User: The target is the RNA polymerase sigma factor RpoE from Brachyspira.

Target sequence: MSGVEMAFDENNFLEAFKKGDEEAFKELMEAYKKTLINLVYSLISNYDEAEEIVQDVFVSFYIKRESFEGRSKIYTWLYRVSFNRAVDHIRKKEREKRYRLKEYRNAQMQEAHDNDSINKIIIAESLSKLEDDFRIPLMMAEYENYSYTEISEKLDLPVNTVRTRIFRARKKLLEIIKKMGVTL

Starting minibinder: MTQSEEFIQILENYLDKLLASDDEEEIDRLEQEMAEAAKKMAKTATNPIMKQVLKFNSKDHKR

Reply: All structures and effects here are computed rather than measured, with each outcome drawn from comparing predicted interfaces.

User: What does I8H+L15S+P48M do to the starting binder?

Reply: Predicted binding is weaker. In the binder's first helix, I8 rests against target K171 and L174, and L15 against target R163 and F167; P48, in the third helix, grazes target N119. The new design cannot be placed reliably. Losing hydrophobic packing is a plausible cause, but no single change can be blamed.

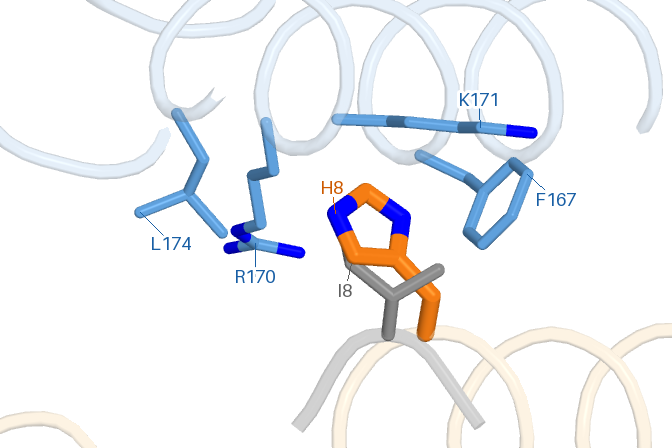
I8H overlaid on the parent pose near target F167, R170, K171 and L174, with the old side chain gray, the new orange and target residues blue. The close-ups each come from a single predicted structure, whose polar contacts are dashed; some don't hold up in repeat predictions, and the text doesn't count them.

User: What about F7L+Q52H+K62E?

Reply: The predicted effect is neutral. Binder L7 meets target L174 more fully than F7 does, and H52 retains contact with target I123 while adding a hydrogen bond to Y143. However, E62 gives up the tail's contacts with target N145 and S147, so gains and losses may cancel.

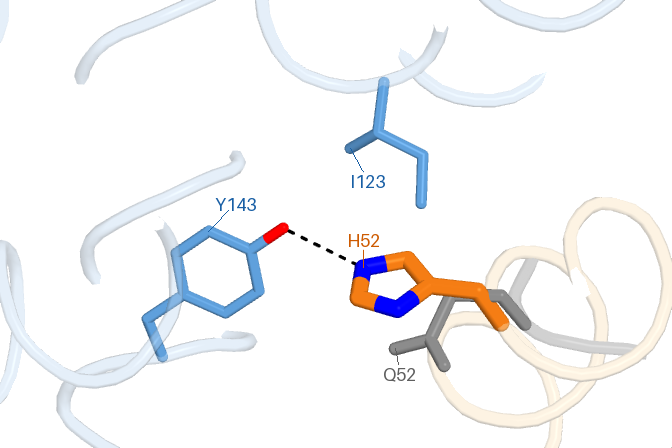
Q52H beside target I123 and Y143.

User: How does E31W fare?

Reply: It is expected to hurt. E31, in the binder's second helix, lies against target Y148 and forms a salt bridge with R163. With tryptophan, the model finds no convincing arrangement, perhaps because the bulky ring fits poorly among these polar groups.

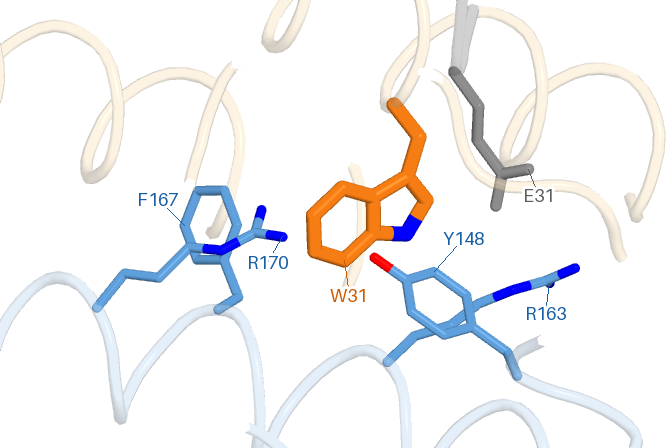
E31W with target Y148, R163, F167 and R170.

User: And L11K?

Reply: This design is less likely to bind, by the model. Binder L11 nestles against target F167 and R170, whereas lysine leaves the binder's placement uncertain. A partly buried positive charge beside an arginine is probably unfavorable.

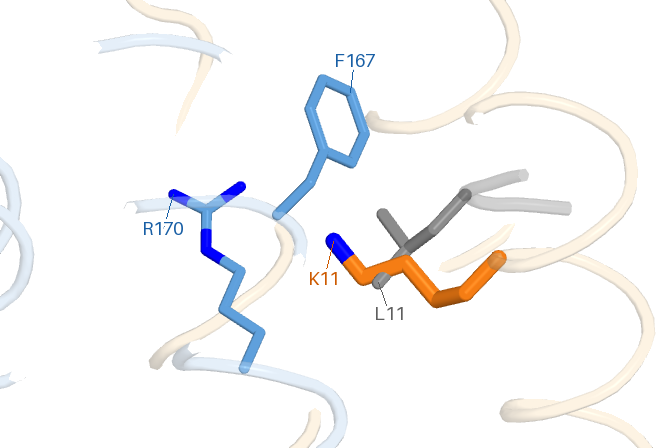
L11K beside target F167 and R170.

User: What happens with K62R?

Reply: Predicted binding is about the same. Binder K62 hydrogen-bonds to the backbone of target N145 and touches S147, while arginine finds no lasting partner. Those tail contacts seem dispensable.

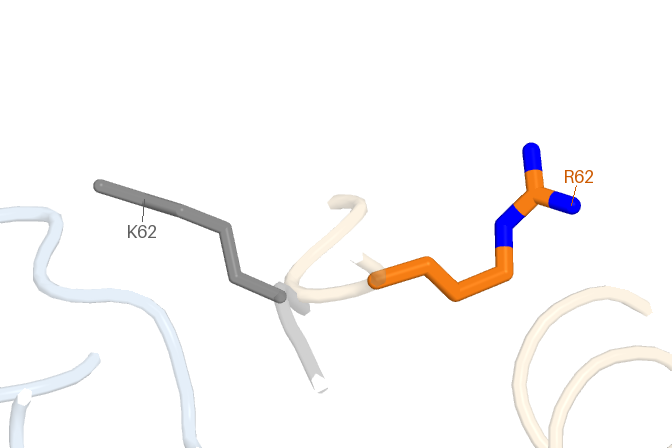
K62R, with the parent overlaid on the new pose and no target residue close enough to draw.

User: What does S4N+L11K+K59P give?

Reply: The predicted effect is negative, with no dependable pose. Binder S4 normally touches target L174 and hydrogen-bonds to the L184 backbone, while binder K59 only brushes target E142 and N145. L11K is already unfavorable alone and could explain the result, leaving the other changes unresolved.

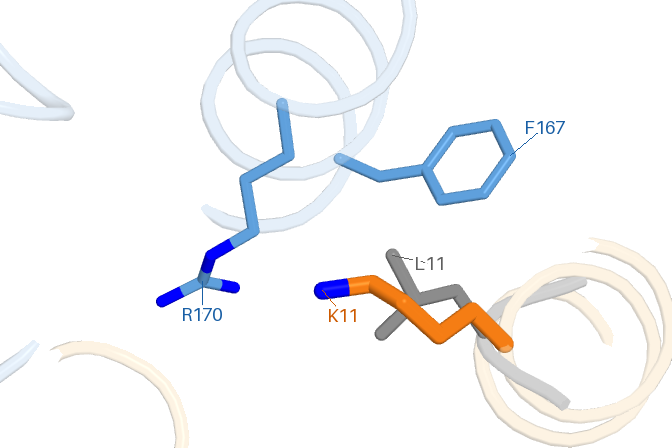
L11K overlaid on the parent pose near target F167 and R170.

User: And R63T?

Reply: It is expected to make little difference. The binder's terminal arginine only skims target S147 and T149, and threonine holds no stable contact, so there is apparently little to lose.

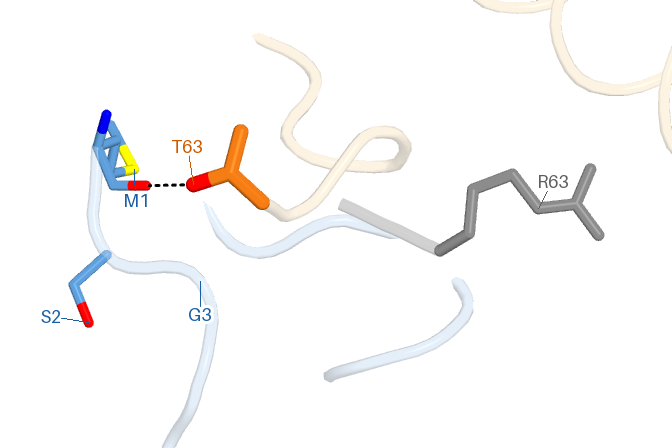
R63T near target M1, S2 and G3, with the parent overlaid on the new pose.

User: How about I8E+E12D+K59L?

Reply: Predicted binding holds level. Binder E8 keeps target L174 and trades packing against K171 for a salt bridge with K178. D12 preserves the salt bridge to target K171 but loses F167, and binder L59 stays peripheral. Position 8 may tolerate a charge that can reach a partner.

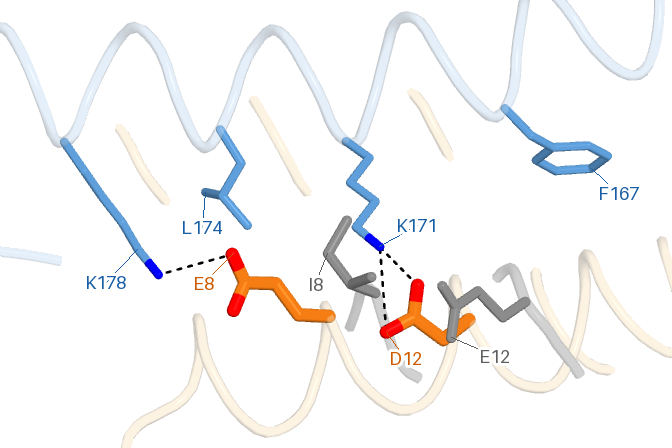
I8E+E12D with target F167, K171, L174 and K178.

User: What about I8D+L11I+K62H?

Reply: This is expected to be a weaker binder, and its placement is unresolved. Short, charged aspartate may cover target L174 poorly compared with binder I8, and isoleucine's branching may disturb position 11's fit against target F167 and R170. Neither is separated from the tail change.

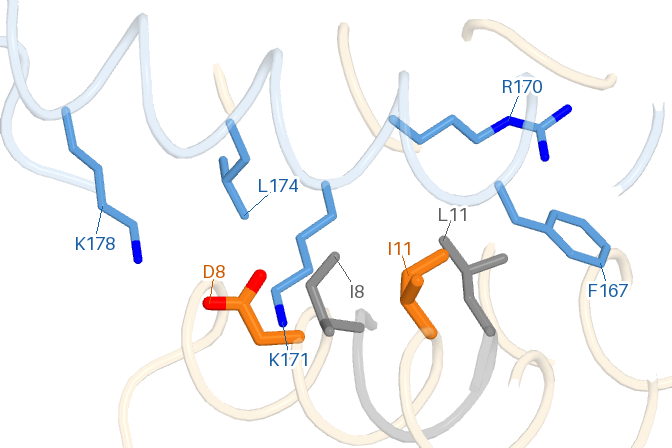
I8D+L11I with target F167, R170, K171, L174 and K178.

User: What does L19Q do?

Reply: The model sees essentially no effect. Late in the binder's first helix, L19 touches target N160, while glutamine lightly brushes target T164 and R168. Binder L15 gains packing against that same pair, possibly compensating. The starting binder remains the parent sequence.

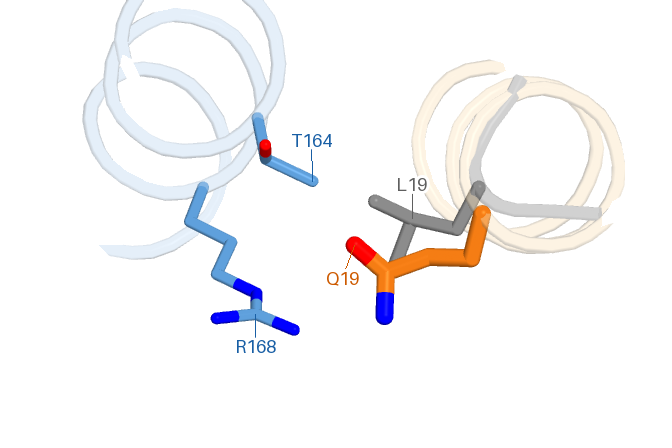
L19Q near target T164 and R168, with the parent overlaid on the new pose.

User: And E12I?

Reply: Predicted binding is much stronger, and this becomes the parent sequence. Binder E12 touches target F167 and forms a salt bridge with K171; isoleucine instead packs against target K171 and L174. The binder shifts, bringing its L11 onto target L174 and its L15 onto target R170 and K171, while its E31 loses the bridge to target R163. The likely lesson is that lysine's long carbon chain offers a hydrophobic surface, and covering it can outweigh pairing with its charge.

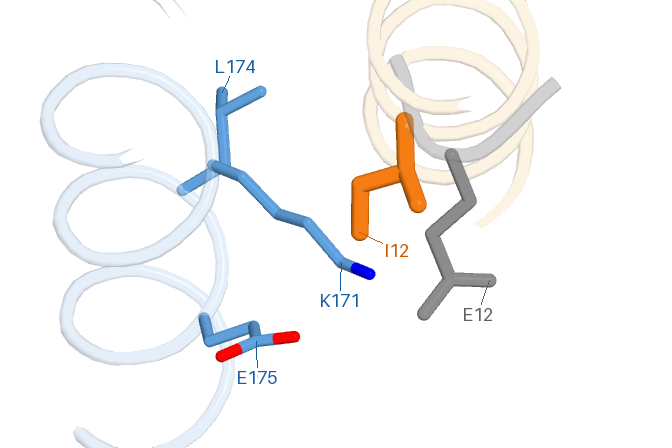
E12I near target K171, L174 and E175, with the parent overlaid on the new pose.

User: What happens with Q9R?

Reply: The change is expected to hurt. Binder Q9 only grazes target K178, and arginine makes no persistent contact. Elsewhere, hydrogen bonds disappear between binder N47 and target T183, and between binder H61 and target E142 and R170. Repulsion from the lysine is possible, but the local contacts do not explain these distant losses.

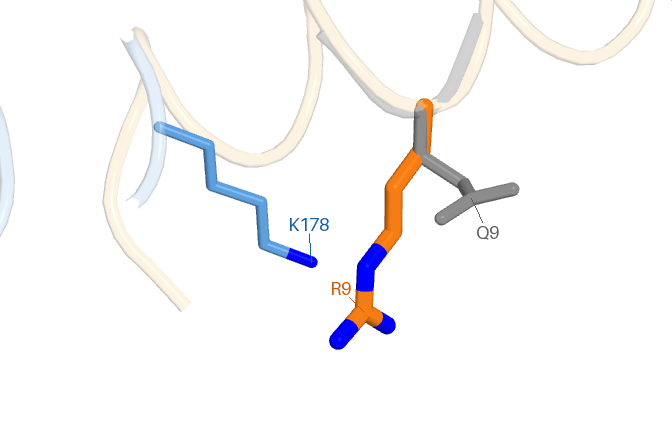
Q9R beside target K178.

User: How does L18A+V53A+N57M fare?

Reply: The predicted effect is positive, making this the new parent sequence. In the binder's third helix, N57 hydrogen-bonds to target R170, whereas methionine lies against target R170, L173 and L174. A53 largely withdraws from target I177, and A18 keeps touching target F167. Flexible, nonpolar methionine plausibly suits the leucine patch, though the gain can only be assigned to the changes together.

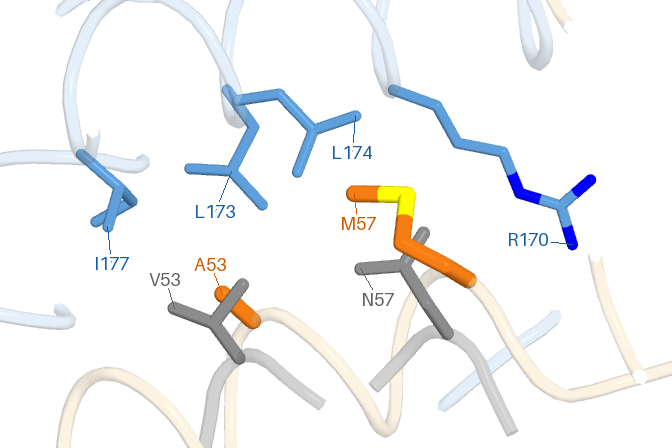
V53A+N57M with target R170, L173, L174 and I177.

User: What about I8V?

Reply: Predicted binding hardly moves. The smaller valine keeps target L174 and K178 but loses I177, which binder M50 and A53 now cover, perhaps making up the difference. The parent sequence keeps I8.

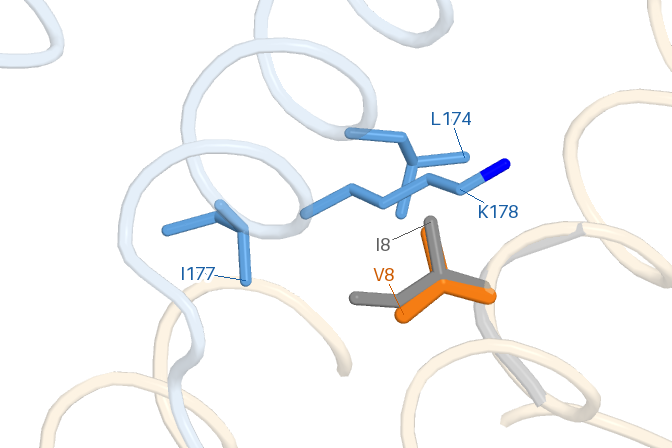
I8V with target L174, I177 and K178.

User: And D28E+N47D+F56M?

Reply: By the model, this design is less likely to bind. Binder F56 sits among target L127, L138, E142, Y143 and L173, of which methionine retains only E142 and L173. E28 loses D28's salt bridge to target R163, although binder E24 takes it up. In the binder's loop, D47 lacks N47's backbone hydrogen bond with target L184. Losing the aromatic ring may matter most, but that change is not isolated.

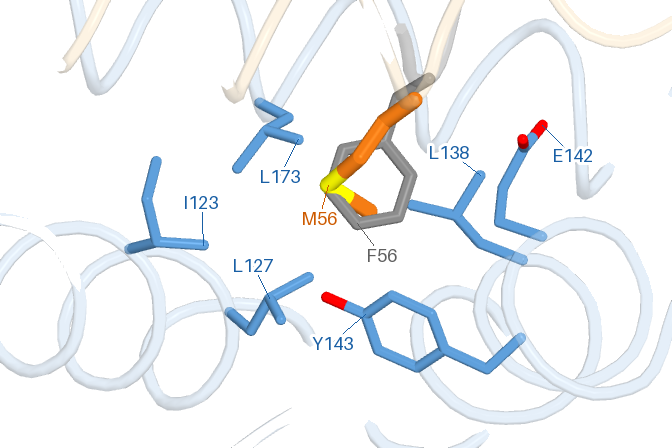
F56M with target I123, L127, L138, E142, Y143 and L173.

User: What does P48M do alone?

Reply: Predicted binding is far weaker. P48 starts the binder's third helix and rests against target N119; with methionine, no credible pose emerges. Proline's compact, rigid ring may set the start of the helix in a way a long, flexible chain cannot.

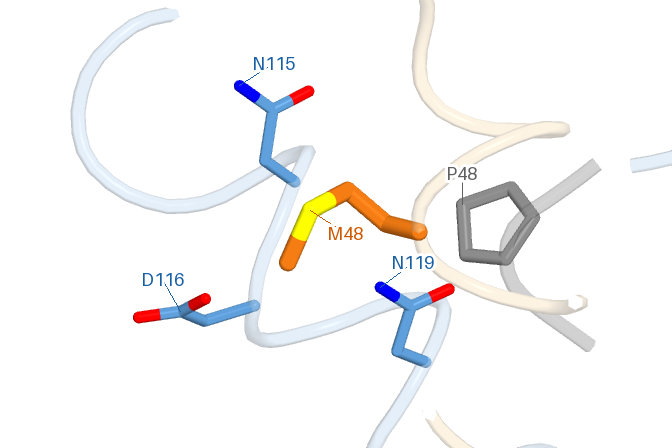
P48M with target N115, D116 and N119.

User: How about I8L?

Reply: The predicted effect is neutral, so the parent sequence stands. Leucine keeps target I177 and K178 but loses L174. As with valine, the exact hydrophobic shape seems unimportant here.

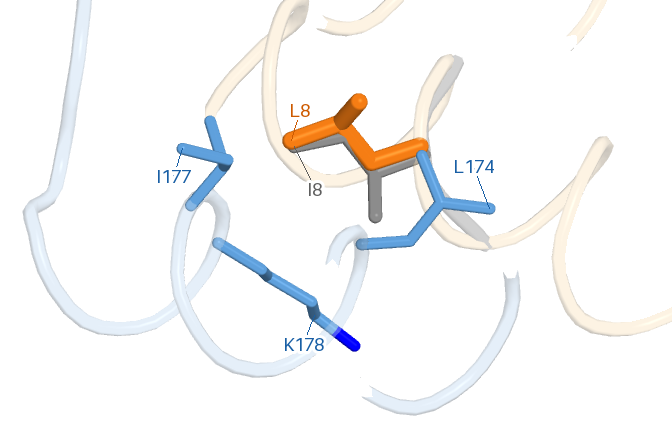
I8L with target L174, I177 and K178.

User: Which design is best overall?

Reply: The one carrying E12I+L18A+V53A+N57M, which has a confidently modelled interface and is expected to be a much stronger binder than the start.

Its sequence: MTQSEEFIQILINYLDKALASDDEEEIDRLEQEMAEAAKKMAKTATNPIMKQALKFMSKDHKR

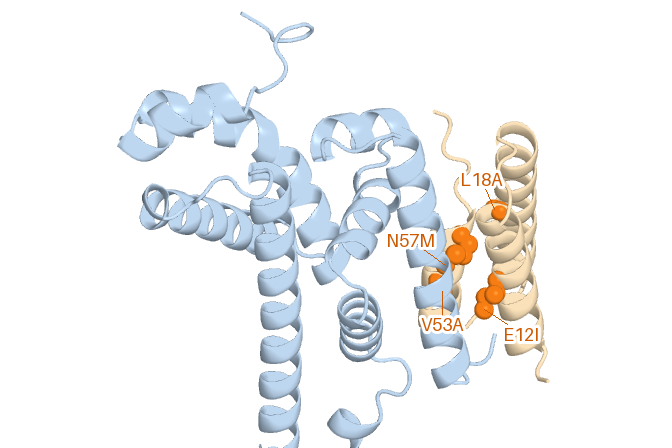
The final complex, with the target pale blue, the binder pale orange and side chains that differ from the start as orange spheres.

User: What does this target want from a binder?

Reply: The predictions favor hydrophobic coverage of the target helix from F167 to K178, including the carbon chains of its basic residues. Binder I8, L11, I12 and L15 supply this, with isoleucine at 12 the clearest gain and position 8 accepting several shapes. On the binder's third helix, they favor proline at 48 and, on evidence from combined changes, aromatic F56 and methionine at 57 alongside alanines at 18 and 53. Binder E31 provides an acidic partner for target Y148 and R170 in the final model.

The predictions argue against lysine at binder position 11, arginine at 9, tryptophan at 31 and especially methionine at 48. Tail positions 62 and 63 appear to contribute little.